# Minibinder design against a PAC domain-containing protein

The target is a PAC domain-containing protein from Pseudomonadota.

Target sequence: MAERIRTHDWSDTPLGPIEGWPQSLKTVVGMMVAAPNPMVLLWGQAGTLIYNDGYARFAGRRHPELLGMGAREGWPEIADFNDTNIRRALAGEAWSLKDQELTLDRRGSPEPTWLDLDYVPVGDESGRPAGLIVFVTETTDRVQAERRVREEAERQRQML

Starting binder: DDDFDFFLDDDDLDDSTSARNVPLLKRFLKRMEKNPHDSGVSEEEYEEAFKRLKKLLKRYEKN

Predicted complex (target, then binder):
Amino acid sequence: MAERIRTHDWSDTPLGPIEGWPQSLKTVVGMMVAAPNPMVLLWGQAGTLIYNDGYARFAGRRHPELLGMGAREGWPEIADFNDTNIRRALAGEAWSLKDQELTLDRRGSPEPTWLDLDYVPVGDESGRPAGLIVFVTETTDRVQAERRVREEAERQRQML
Amino acid sequence: DDDFDFFLDDDDLDDSTSARNVPLLKRFLKRMEKNPHDSGVSEEEYEEAFKRLKKLLKRYEKN
């Protein structure tokens, strides 16, 4: 992802050309691309999307088109959810969600997913929040496996 | 490494920069420690990435 971010045409995004990026933005991008864990940055009011290799794998067919999109355009099925997230982060809030259910279209059709999500505001040189970094862990397989065990145990009780 | 240096080379190690970046970088490292299985990379690659970010943290903390 790092080379793709460096060579992407940002001129038509709210960020503008990479040469004009504040160092605060460059630094958080540098940290994020160095980490293998799935991470996505939503910068500014539009939540302009930048992400690492881990998140690219999570995004499936939405990658590489997601890069540089605003959050509403990139994930339209959860646009209102992300509007709320951006508003909270730009107000300086950090929070976490466990096993958050989201229906995402990342493989050609809507699919339910479950995610552990950490939302952390990112400041700029003014000292105010300017963006949001999201740490993503998919928990879909664990949540679905736990449901199957519970359903089988309930079925067994009904047979007794 | 060249991509890491591209984003980080011009960063000043003054007090205001360290005050912004130290807490954020600690969050990155804590998340990596808690979720080592999310990475989709080899154990060796993961450990190398963790060491690199920890070295960066030490650079900010020395300021």

All structures and binding effects here are predictions from computer-modelled interfaces, not measurements.

## The binder's middle helix and first helix

Trial 1 is N21D+L25I, in the binder's middle helix, where Asn21 and Leu25 both lie against target Met31. The variant is predicted to fall far short of the starting design, which remains the parent. Ile25 keeps the Met31 contact, while Asp21 shifts to target Thr27. A charge beside this nonpolar patch may be costly, as may a β-branched residue in a helix, but the two effects cannot be separated.

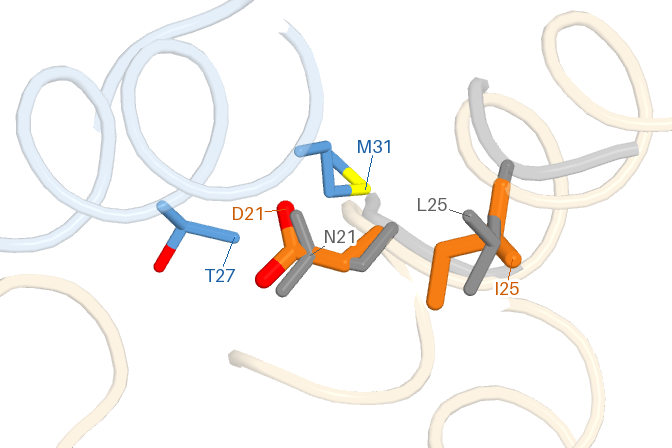
N21D+L25I beside target Thr27 and Met31, with old side chains gray, new ones orange and target residues blue. Each close-up shows one of several predicted models, with close polar atoms joined by dashes; the text counts only contacts that most of the models share.

Trial 2, F28Y, adds a hydroxyl to a middle-helix ring that nestles among target Met31, Met32, Met39, Ile133 and Phe135. The computed verdict is strongly detrimental. Tyr28 hydrogen-bonds to target Asn37 and touches Ala35, keeping Met39 and Phe135 but leaving Met31, Met32 and Ile133. The hydroxyl seems to draw the ring out of its hydrophobic seat, a loss the hydrogen bonds do not repay.

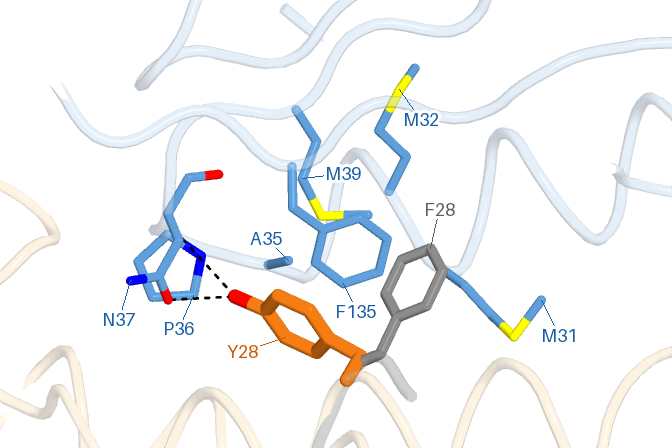
F28Y among target Met31, Met32, Asn37, Met39 and Phe135.

Trial 3 is F4L, in the first helix, where binder Phe4 rests on target Ala34. The change is predicted to enhance affinity, and the variant becomes the parent. Leu4 reaches target Gly30 as well as Ala34. These small residues leave a shallow surface on the target helix, which leucine may fit more closely than a rigid ring does.

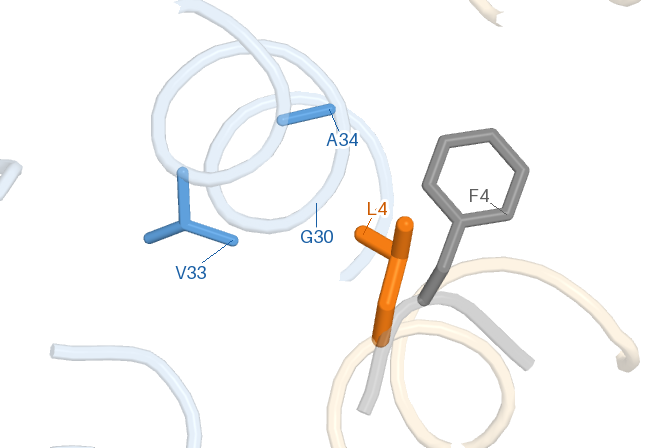
F4L beside target Gly30, Val33 and Ala34.

Trial 4 is D2K+R20Q. Binder Asp2, in the first helix, only grazes target Arg6, while Arg20, in the middle helix, lies along target Ser24, Gly123 and Asp124. The variant is expected to bind less strongly than the parent. Lys2 finds no lasting partner, and Gln20 retains only Gly123. Losing a long, positive side chain beside Asp124 is a plausible cause, though D2K may contribute.

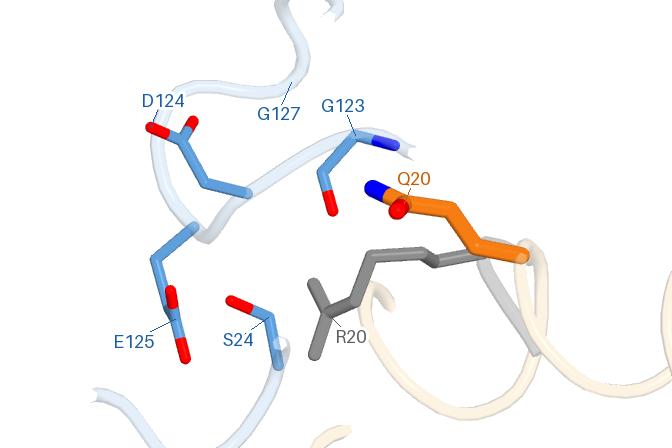
R20Q near target Ser24, Gly123, Asp124 and Glu125.

Trial 5, F28A, removes the binder ring that sits against target Met31, Met32, Met39, Ile133 and Phe135. The prediction is a regression from the parent. Ala28 merely brushes Phe135, and binder Asn21 moves from target Met31 to Thr27. A methyl group probably leaves most of the hydrophobic pocket empty.

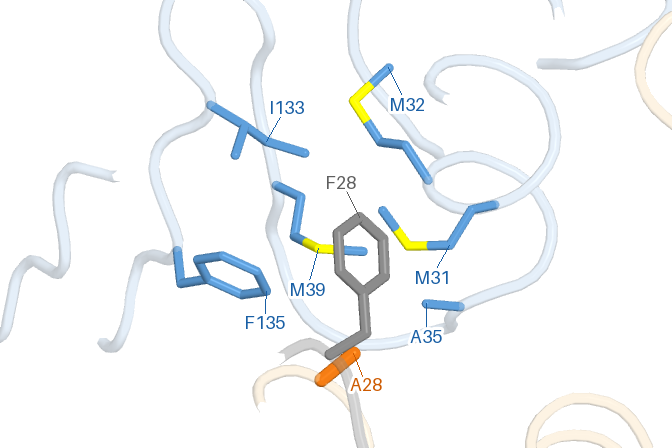
F28A among target Met31, Met32, Met39, Ile133 and Phe135.

Trial 6 is L24I, one turn along the same helix, where binder Leu24 touches target Val28 and Met31. The variant is modelled as a weaker binder. Ile24 keeps Met31 but trades Val28 for target Val122. Size and hydrophobicity hardly differ, so shape is the likely issue: isoleucine branches next to the backbone and has less freedom in a helix.

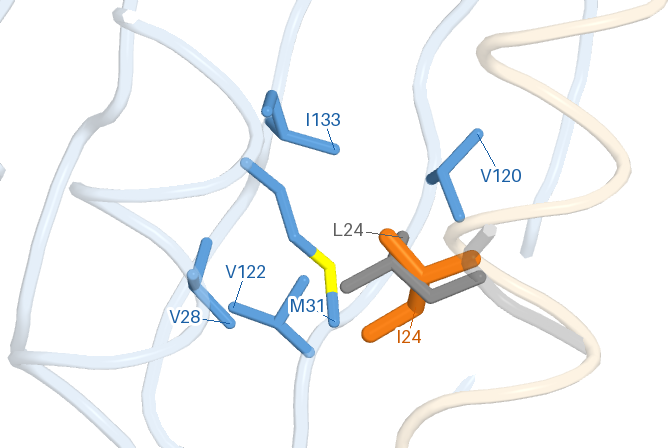
L24I beside target Val28, Met31 and Val122.

## The binder's first loop, third helix and central patch

Trial 7 is L13F, in the loop after the first helix, where binder Leu13 has no consistent contact with the target. The variant is predicted to outperform the parent and replaces it, now carrying F4L+L13F. Phe13 also stays clear of the target, so direct contacts do not explain the gain. The effect may run through the loop's shape, since binder Asp9 and Asp12 now meet target Gln23, and binder Phe7 regains target Val33.

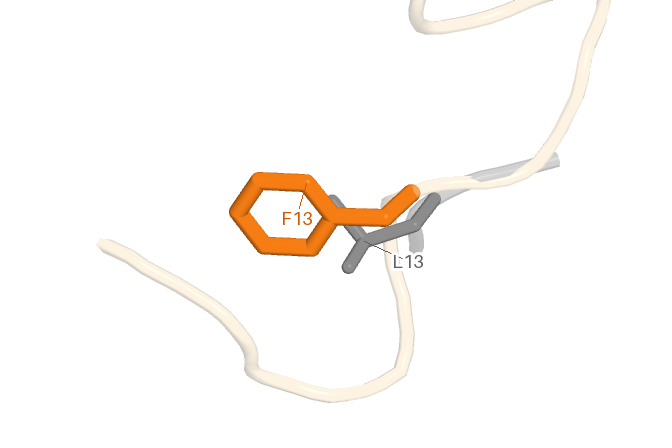
L13F, with no target residue close enough to be drawn.

Trial 8 is Y46E, in the third helix. Binder Tyr46 leans on target Pro36 and Asn37 and hydrogen-bonds to the latter. The computed effect is detrimental. Glu46 loses Asn37 and scarcely reaches Pro36. Aromatic rings pair well with proline, and a flexible, charged side chain is probably a poor cover for this target loop.

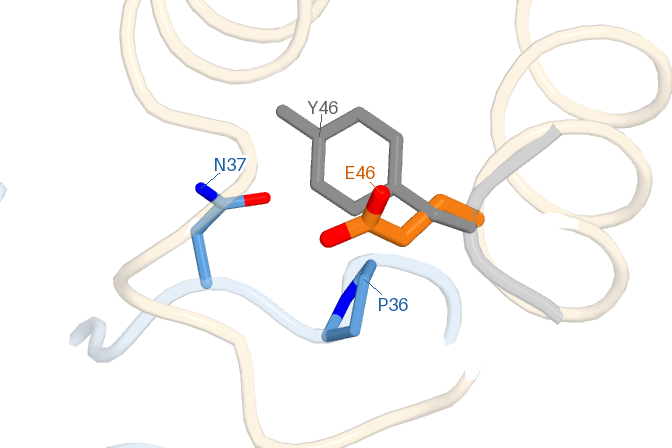
Y46E beside target Pro36 and Asn37.

Trial 9, F28T, puts a small, partly polar residue where binder Phe28 meets target Met31, Met32, Met39, Ile133 and Phe135. The change is predicted to lower affinity. Thr28 holds only Phe135, while binder Leu24 picks up Met31, Ile133 and Phe135. The neighbour apparently cannot make up for the ring, and threonine, like alanine, seems too small for the pocket.

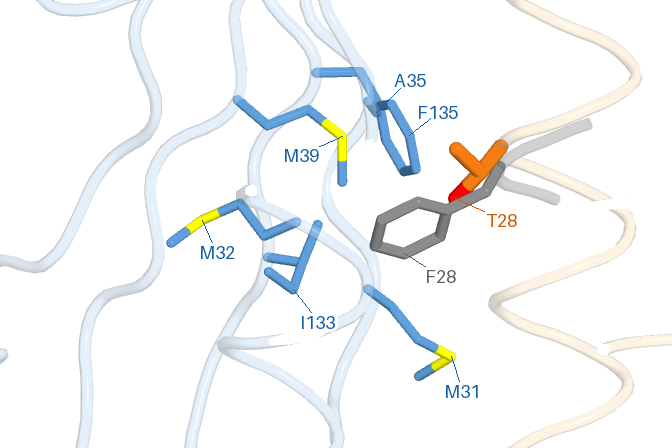
F28T among target Met31, Met32, Met39, Ile133 and Phe135.

Trial 10, L25Y, enlarges a middle-helix residue that rests on target Met31. The variant is expected to bind much less strongly than the parent. Tyr25 keeps Met31, adds target Thr27 and Val28, and hydrogen-bonds to the Val28 backbone, but binder Phe7, Asp9 and Arg20 all give up contacts. The ring may wedge the helices out of position, gaining locally at the expense of the wider fit.

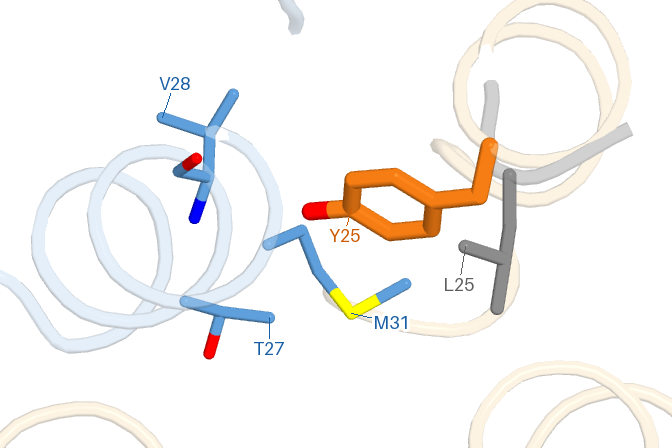
L25Y beside target Thr27, Val28 and Met31.

## Along the target helix from Gln23 to Ala34

Trial 11 is F7Y, in the first helix. Binder Phe7 sits among target Ile5, Arg6, Lys26, Val29, Gly30 and Val33, with a backbone hydrogen bond to Gln23. The variant is predicted to perform like the parent, and the change is not carried forward. Tyr7 loses Ile5 and Arg6, keeps the rest and hydrogen-bonds to the backbone of target Ala2. The hydroxyl is probably tolerated because it finds a partner while the ring stays largely seated.

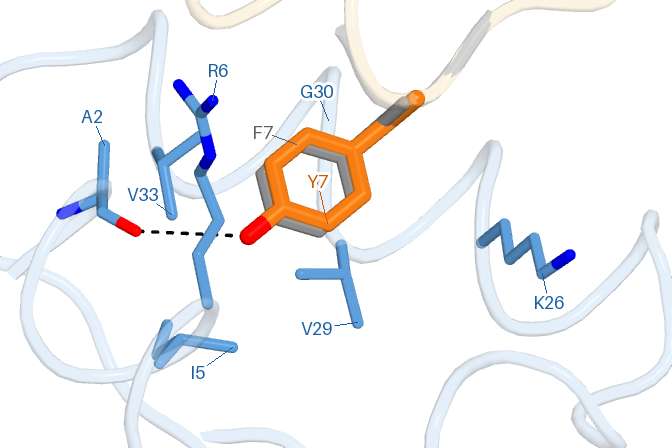
F7Y among target Ala2, Ile5, Arg6, Lys26, Val29, Gly30 and Val33.

Trial 12 is L8V+L53Y. Binder Leu8, in the first loop, touches target Thr27, and Leu53, in the third helix, covers target Ala34 and Ala35. The computed verdict is a large loss. Val8 keeps Thr27, while Tyr53 adds target Met31 and hydrogen-bonds to the backbones of Met31 and Ala35. The contacts alone do not account for the drop. Tyrosine may crowd a tight junction, or valine may strain the loop.

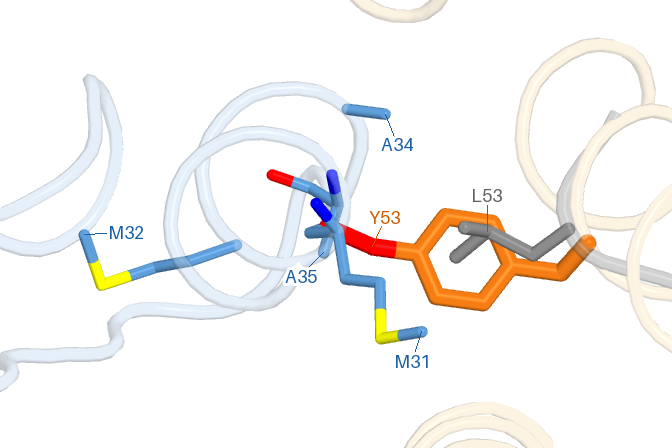
L53Y beside target Met31, Met32, Ala34 and Ala35.

Trial 13, F7Q, substitutes a polar amide for the binder ring held by target Ile5, Arg6, Lys26, Val29, Gly30 and Val33. Predicted affinity falls sharply. Gln7 only skims target Gln23, binder Asp3 loses its salt bridge to target Arg6, and binder Leu4 leaves target Gly30. Together with the tolerance of tyrosine, this suggests that an aromatic ring here anchors the first helix.

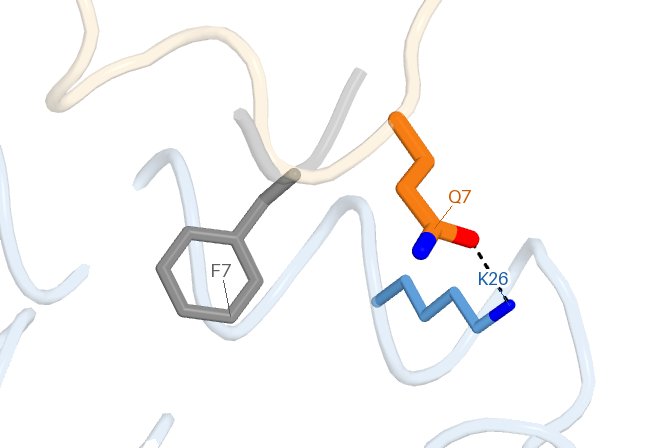
F7Q near target Lys26, with the old binder laid onto the new pose.

## The target's strands and the charged rim

Trial 14 is R27N, in the middle helix, where binder Arg27 lightly brushes target Ala94, Val120 and Phe135. The variant is expected to bind about as strongly as the parent, which stays in place. Asn27 makes similarly faint contact with Val120 and Phe135. The position appears peripheral, with little need for length or charge.

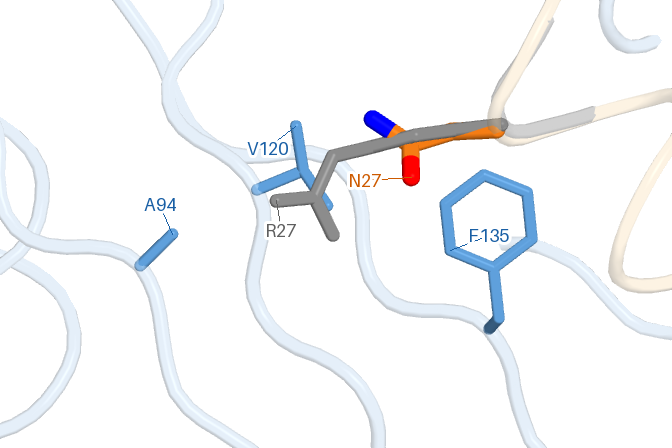
R27N near target Ala94, Val120 and Phe135.

Trial 15 is R20Q on its own. In this parent, binder Arg20 lies against target Gly123 and Asp124. The prediction is a large regression. Gln20 hydrogen-bonds to the Gly123 backbone but loses Asp124, and binder Leu4 slips off target Ala34. Arginine's reach and charge probably suit this acidic loop even without a modelled salt bridge. The result also makes R20Q the likelier cause of the loss in trial 4.

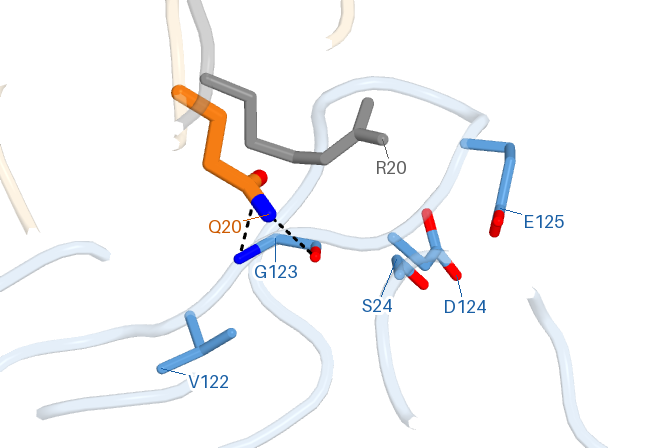
R20Q near target Val122, Gly123, Asp124 and Glu125.

Trial 16 is F6E+R31F. Binder Phe6, in the first helix, rests on target Arg6. Binder Arg31, in the middle helix, forms a salt bridge with target Asp118, touches Phe135, and hydrogen-bonds to Thr137 and the Asp116 backbone. The variant is modelled as an improved binder and becomes the parent. Glu6 forms a salt bridge with target Arg6, while Phe31 settles against target Asn37, Met39, Phe135 and Val136. The new charge pair may help, as may replacing polar bonds that compete with water by a wider hydrophobic patch, but neither change can be credited alone.

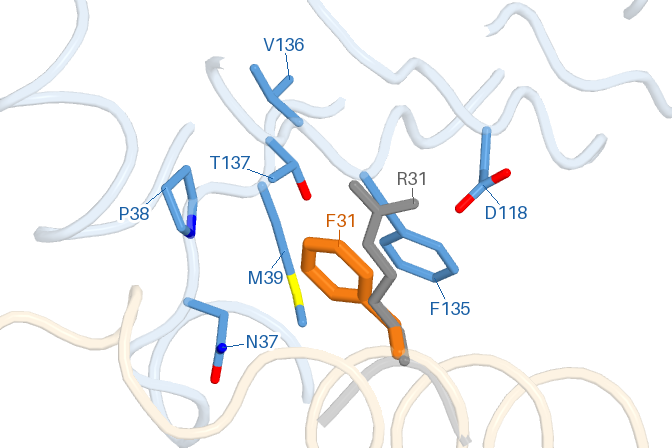
R31F among target Asn37, Met39, Asp118, Phe135, Val136 and Thr137.

Trial 17 is R27K, where binder Arg27 now lies against target Phe135. The variant is predicted to match the parent and is not adopted. Lys27 keeps Phe135 and adds target Val120. As with asparagine, the side chain at this edge seems to matter little.

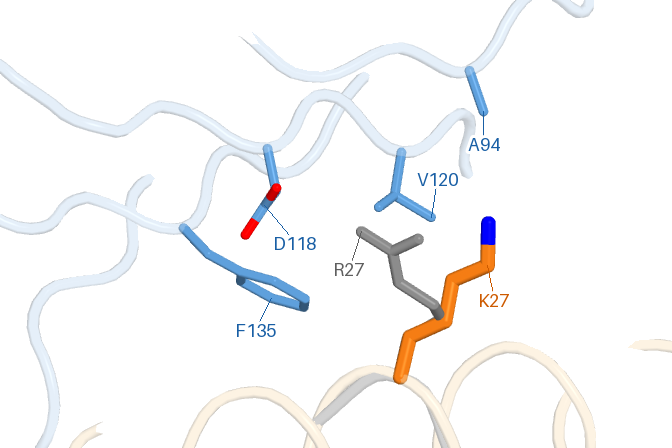
R27K near target Ala94, Asp118, Val120 and Phe135.

## The whole interface

The best design carries F4L+F6E+L13F+R31F. It is predicted to bind far better than the starting design, and its interface is modelled with confidence.

Final binder: DDDLDEFLDDDDFDDSTSARNVPLLKRFLKFMEKNPHDSGVSEEEYEEAFKRLKKLLKRYEKN

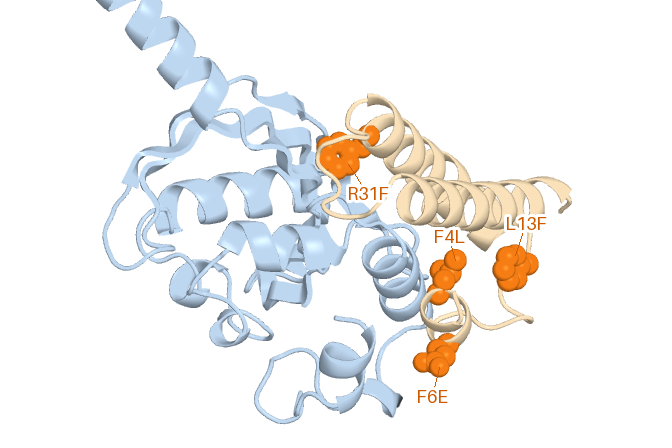
The final complex, with the target pale blue, the binder pale orange and the side chains that differ from the start as orange spheres.

The predictions favor two aromatic anchors on the binder. Position 7 takes phenylalanine or tyrosine against target Lys26, Val29, Gly30 and Val33. Position 28 does best with phenylalanine in the pocket formed by target Met31, Met32, Met39, Ile133 and Phe135. Along the target helix between these sites, leucine is favored at binder positions 4, 24 and 25, and less certainly at 53.

Toward the edges, the predictions favor binder Arg20 beside target Asp124, and tyrosine over glutamate at binder position 46 near target Pro36, although that contact does not persist in the final model. Binder Glu6 facing target Arg6 and binder Phe31 facing target Phe135 are favored as a pair. Binder Phe13 seems to help indirectly, and position 27 accepts arginine, lysine or asparagine.

The changes to avoid are shrinking either anchor, adding a hydroxyl at 28, β-branching at 24, a bulky tyrosine at 25 and glutamine at 20, along with the pairs N21D+L25I and L8V+L53Y. In these models, a new hydrogen bond does not make up for a disturbed hydrophobic fit.